The target is shikimate kinase from Mobiluncus mulieris.

Target sequence: MMASHLALVSLPGAHLVDLARLLGERSGWPVIEVHEAADLLKADLTQPGIWVLPSNILETPVANRVEEFQVEGGRLIFVSMTWEDSWKAATAGMAPHESGLPWRATYRQLARERMRCLRKLADSEVSGNGTLAEVADRIEAEFGGKPV

Starting binder sequence: MKLKLTEEERREAIELAEKNLKKAGNDPAARAARKLLEKYEKGEITDEEIALALFLALWAAGSDDWQHPITIRVFRKAVEESAKQ

Structure prediction before any mutation:
């Protein structure tokens, strides 16, 4: 399938906009950044592009819109990262003391559950490890226009 | 734990948490944060609970406000109090 509707989702801190820009440069497709999950309720899901979704898309009614995107032929990709990397990115302004926050274990629990749910919702999971180019290559191999 | 926020810090943290909760929907973390903030209206909320409510709101909203100056100030105070143990 030569999909023109890709959506990227991850935990906070995954740099998905930078990834989407690279994919957009390679494909010629626009990057559509969804800043707030509620904006999906009014979005034109038929608009071709590389959609960047926020991580909080798992609750109704937003989750229903994501499923509608998928029914319309869109592909949702979970770009995986560790909860540790997500925590580091989210708390970067607090370095070097972010590991001392009393809620690090709570963040881990929340992130693990969100990852579990995102894996179930997404059409595919692609490792976010490595350079943006390496991650983009993985996505393109699966969806973008070349056989694996 | 003896987290102590100034009145301005308390007000700003609560305002930021409420801003993010408007965007968070029915996420379980959002519901927990809203429940904590109900204690504020009753005068029963601790400064640690304010910081926790902010943390949960930021998570639930998928927010850029992790980098907000009040977030950083409040969370650094929480780290400093934790380190005294």
């Amino acid at each position: 399938m030569m999909a023109s509707h890709l959506a990227l989702v991850s935990l906070p801190g995954a740099h998905l906009v930078d990834l989407a820009r690279l994919l957009g440069e390679r494909s010629g497709w626009p990057v559509i950044e969804v800043h707030e999950a509620a904006d999906l309720l009014k979005a034109d899901l038929t608009q071709p592009g590389i959609w960047v979704l926020p991580s909080n898309i798992l609750e109704t009614p937003v989750a229903n819109r994501v499923e509608e995107f998928q029914v319309e032929g869109g592909r949702l990709i979970f770009v995986s990262m560790t909860w540790e990397d997500s925590w580091k990115a989210a708390t970067a302004g607090m370095a070097p003391h972010e590991s001392g926050l009393p809620w690090r274990a709570t963040y881990r629990q929340l992130a693990r559950e969100r990852m579990r749910c995102l894996r179930k919702l997404a059409d595919s999971e692609v490792s976010g490890n490595g350079t943006l180019a390496e991650v983009a290559d993985r996505i393109e191999a699966e969806f973008g226009g070349k056989p694996v | 734990m003896k987290l102590k926020l100034t009145e301005e810090e308390r007000r700003e943290a609560i305002e930021l948490a409420e801003k993010n909760l408007k965007k968070a929907g029915n996420d379980p973390a959002a519901r927990a944060a809203r429940k904590l903030l109900e204690k504020y209206e009753k005068g029963e909320i601790t400064d640690e609970e304010i910081a926790l409510a902010l943390f949960l709101a930021l998570w639930a909203a998928g927010s850029d406000d992790w980098q907000h100056p009040i977030t950083i100030r409040v969370f650094r105070k929480a780290v400093e109090e934790s380190a005294k143990q």

Every structure and every judgment of binding here comes from computation, not from experiment.

The first trial makes the replacement E48L in the binder's third helix, and predicted affinity decreases. The glutamate only grazes the target's W103, whereas leucine rests against it, but the binder's A78 loses its own contact with that tryptophan. One hydrophobic contact seems to come at the expense of another. The starting design remains the template, the best design so far and the basis for the next trial.

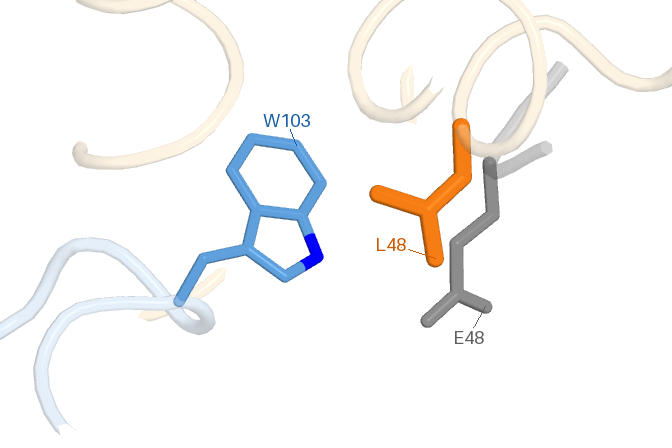
E48L beside the target's W103, with the old side chain in gray, the new one in orange and the target in blue. These views use one predicted model apiece and draw its polar contacts as dashes; only those that persist from model to model count as bonds in the text.

L52E, one turn along the same helix, is computed to be favorable. Leucine and glutamate both lie against the target's W103, and glutamate may manage this with its methylene groups while leaving its charge in solvent. Elsewhere, the binder's N26 and D27 gain backbone hydrogen bonds to the target's E59, and the binder's F55 reaches the target's L110, while the salt bridge from D27 to the target's R114 disappears. The benefit may therefore be indirect. The template now includes E52.

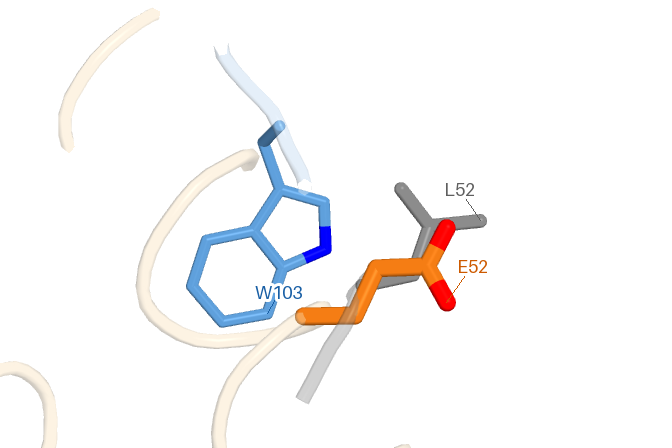
L52E next to the target's W103.

With F55E, also in the third helix, the design is far less likely to bind, by the model. The phenylalanine sits among the target's W103, T106, Y107 and L110, and with glutamate there the complex cannot be modelled reliably at all. Presumably this largely hydrophobic patch needs a broad nonpolar partner and cannot accommodate a charge. F55 stays.

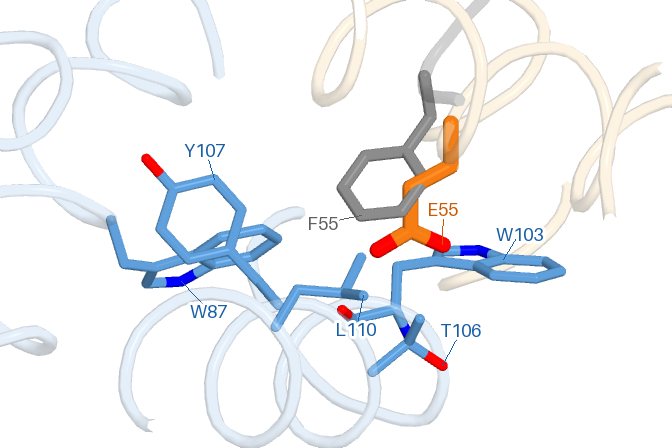
F55E with the target's W87, W103, T106, Y107 and L110.

F75I, in the fourth helix, greatly underperforms in silico. Phenylalanine touches the target's M94, L101 and W103, while isoleucine keeps M94 and W103 but falls short of L101. The binder's hydrogen bonds to the target's E59 go too, as does the one from its Q67 to the target's A90 backbone. A restored salt bridge to the target's R114 and a new hydrogen bond from the binder's R76 to the M94 backbone do not compensate. The reach of the ring appears to matter, and the template keeps it.

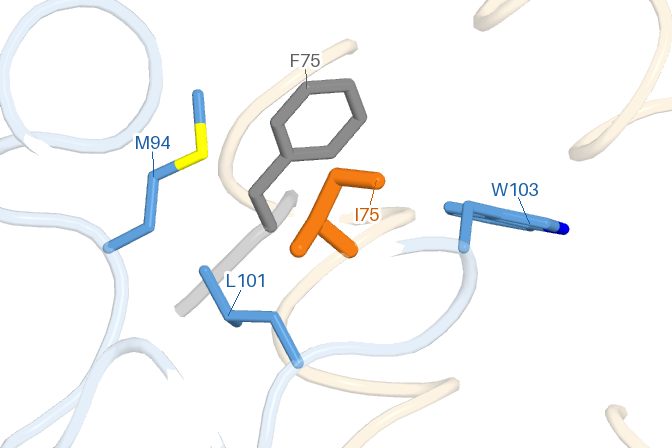
F75I among the target's M94, L101 and W103.

The next trial puts V79D into the fourth helix, and predicted affinity increases. Valine makes only nonpolar contacts with the target's A95, G100 and L101. Aspartate lies against P96, H97 and L101 of the same loop and hydrogen bonds to both the backbone and the side chain of H97. The binder's A83 also meets H97 and its I72 meets the target's G93, although Q67 gives up a bond to the target's A92 backbone. A short acceptor seems well matched to the loop's available donors, and D79 joins E52 in the template.

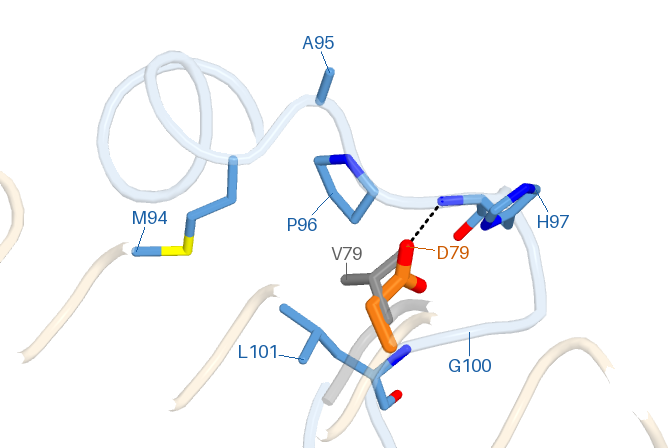
V79D along the target's loop residues M94, A95, P96, H97, G100 and L101.

W59Q, back in the third helix, is computed to be strongly unfavorable. The binder's tryptophan spans the target's P12, Y107, L110, A111 and R114. Glutamine retains Y107 and L110 and adds a backbone hydrogen bond to R114, but no longer covers the rest. That bond is apparently poor payment for the surface an indole buries, so W59 is retained.

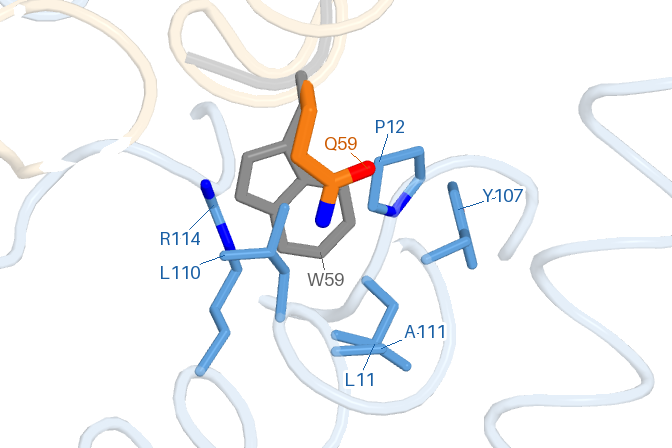
W59Q with the target's L11, P12, Y107, L110, A111 and R114.

Under E52P, predicted affinity decreases sharply. Proline still touches the target's W103, as leucine and glutamate do, but the binder's I72 loses the target's G93, and its D79 loses P96 and the bond to the H97 backbone. Proline has no amide hydrogen to give to the helix, and a distorted third helix could plausibly displace the fourth. The template keeps its glutamate.

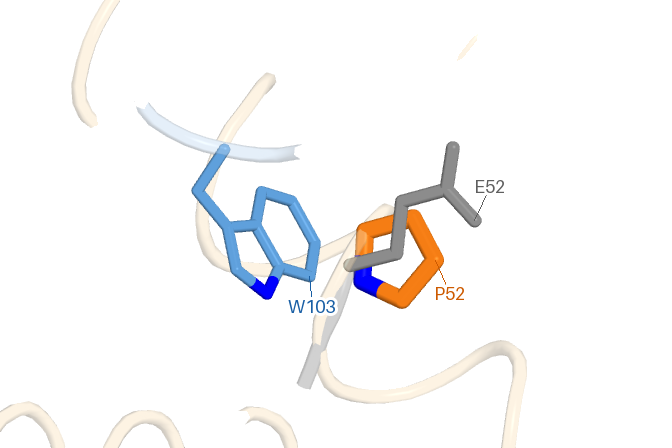
E52P beside the target's W103.

A61M, toward the end of the third helix, leaves predicted affinity essentially unchanged. The backbone hydrogen bond to the target's N56 survives, as it can with either side chain. Methionine adds a contact with the target's E36, while the binder's N26 and D27 let go of the target's E59. Gain and loss may cancel, or neither may count for much. The replacement is not carried forward.

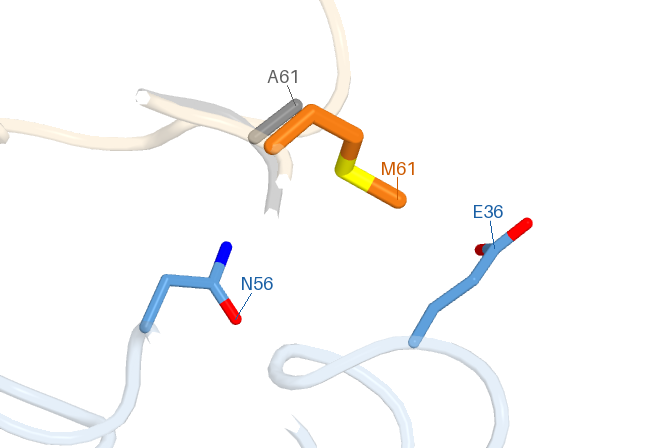
A61M near the target's E36 and N56.

I72L, in the fourth helix, performs about as well as the template in silico. Both isomers lie against the target's G93 and M94, which suggests that this spot is indifferent to where the side chain branches. The template keeps isoleucine.

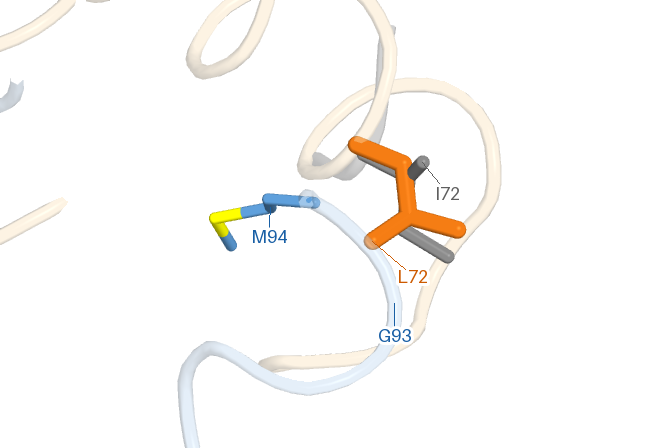
I72L against the target's G93 and M94.

Q67S, in the loop between the third and fourth helices, makes binding much less likely, by the model. Glutamine hydrogen bonds to the backbone of the target's A90, whereas serine finds no lasting partner, probably because it is too short. The binder's bonds to the target's E59 and the contact between its D79 and the target's P96 also vanish. Q67 may help hold the wider interface in register, and it stays.

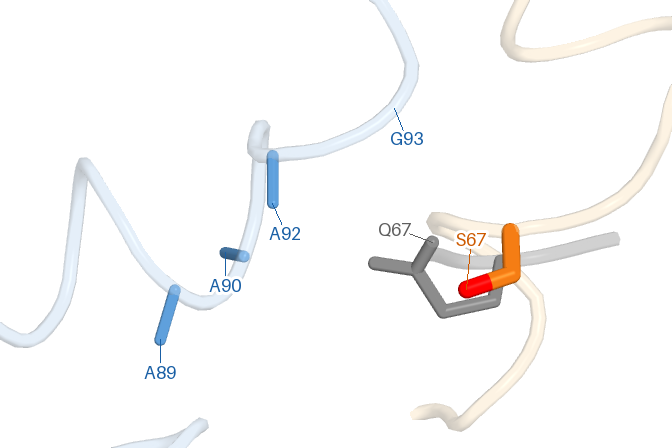
Q67S facing the target's A89, A90, A92 and G93.

A78V, in the fourth helix, outperforms the template in silico. Alanine reaches only the target's W103, while valine also meets L101 and P102. The binder's neighboring D79 gives up L101, in effect handing that leucine to a more suitable, nonpolar partner. The added methyl groups seem to fill spare room, and V78 is carried forward with E52 and D79.

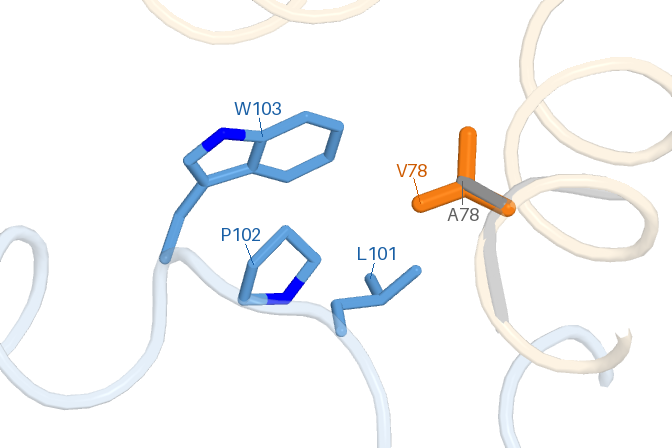
A78V with the target's L101, P102 and W103.

K19N, in the first helix, is computed to be about neutral. Neither lysine nor asparagine engages the target consistently, and a new contact between the binder's A29 and the target's L110 brings no evident benefit. The template is unchanged.

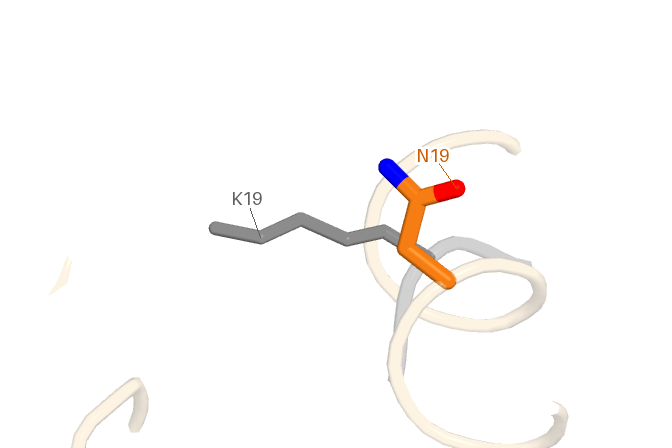
K19N, with no target residue close enough to be drawn.

With R73S, predicted affinity holds roughly steady. Although this position lies in the fourth helix, neither side chain keeps in touch with the target, so the arginine's length and charge seem to contribute little. The serine is not adopted.

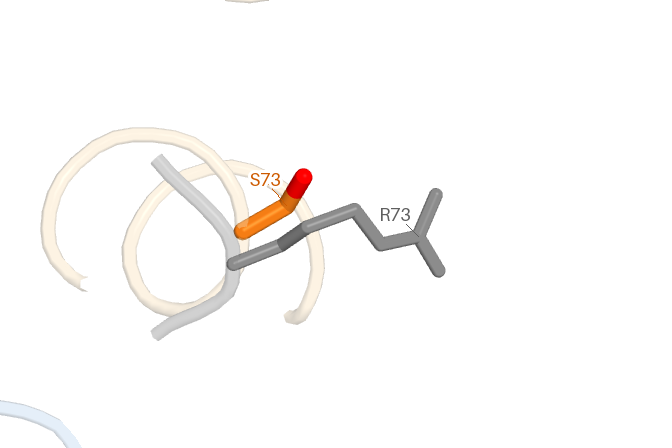
R73S, with no target residue near enough to show.

F55L is computed to be highly unfavorable. Leucine keeps the target's W103 and picks up W87, but abandons T106 and Y107, which the phenylalanine covers. Taken with F55E, this suggests that being hydrophobic is not sufficient here and that the size and flat face of the ring matter. Phenylalanine remains in the template.

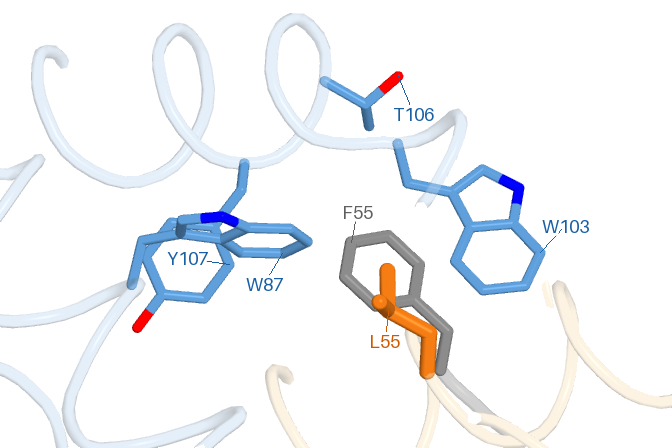
F55L among the target's W87, W103, T106 and Y107.

For F75P, predicted affinity decreases steeply. The contacts with the target's M94, L101 and W103 all disappear, and the binder shifts its pose. It loses hydrogen bonds to the target's E59 and A90, while its W59 gains a backbone bond to the target's R114. Like isoleucine, proline cannot cover what the ring covers, and it probably disturbs the fourth helix as well. The replacement is dropped.

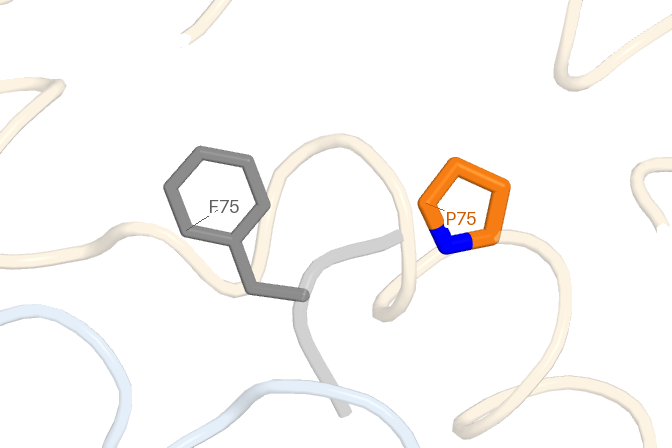
F75P, with the old binder laid onto the new pose and no target residue close enough to be drawn.

I72P underperforms in silico by a wide margin. Proline still touches the target's M94, as isoleucine does, but the binder settles differently, losing the salt bridge from its K23 to the target's E36 and the hydrogen bonds to the target's E59. Since leucine is tolerated here, the likely cause is proline's effect on the helical backbone. I72 stays.

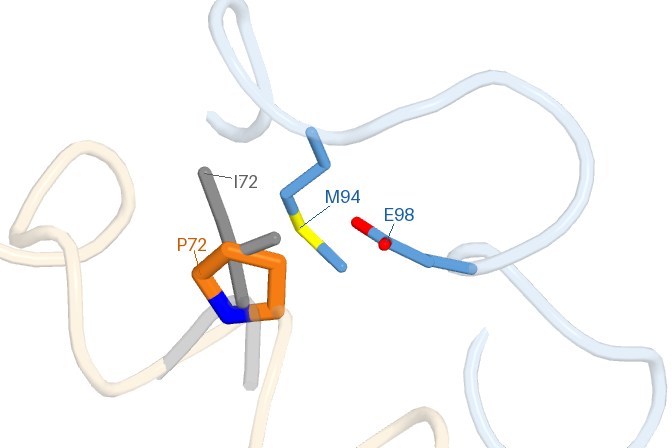
I72P near the target's M94 and E98, with the old binder laid onto the new pose.

The best design overall is L52E/A78V/V79D. Its interface is modelled with confidence, and its predicted affinity is far higher than that of the starting design.

Final binder sequence: MKLKLTEEERREAIELAEKNLKKAGNDPAARAARKLLEKYEKGEITDEEIAEALFLALWAAGSDDWQHPITIRVFRKVDEESAKQ

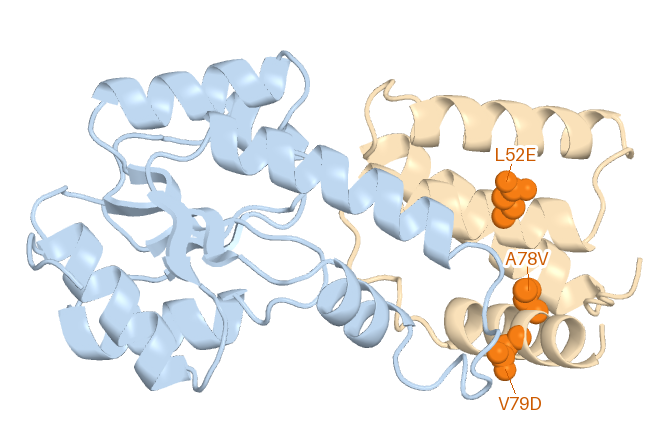
The final complex, with the target in pale blue, the binder in pale orange and the side chains that differ from the start as orange spheres.

Against this target, the predictions favor a binder with an aromatic core: phenylalanine at 55 against the target's W103, T106 and Y107, tryptophan at 59 stretching from the target's P12 to R114, and phenylalanine at 75 among the target's M94, L101 and W103. Around that core, they prefer valine to alanine at binder position 78 and glutamate to leucine at 52, and they accept either isoleucine or leucine at 72.

They also favor polar side chains of the right length, with glutamine at 67 reaching the target's A90 backbone and aspartate at 79 bonding to its H97. Binder positions 19, 61 and 73 are indifferent to the replacements tried. The changes to avoid, by the model, are shrinking any of the core aromatics, putting an acid at 55, shortening Q67, adding leucine at 48, and placing proline in the helices at 52, 72 or 75.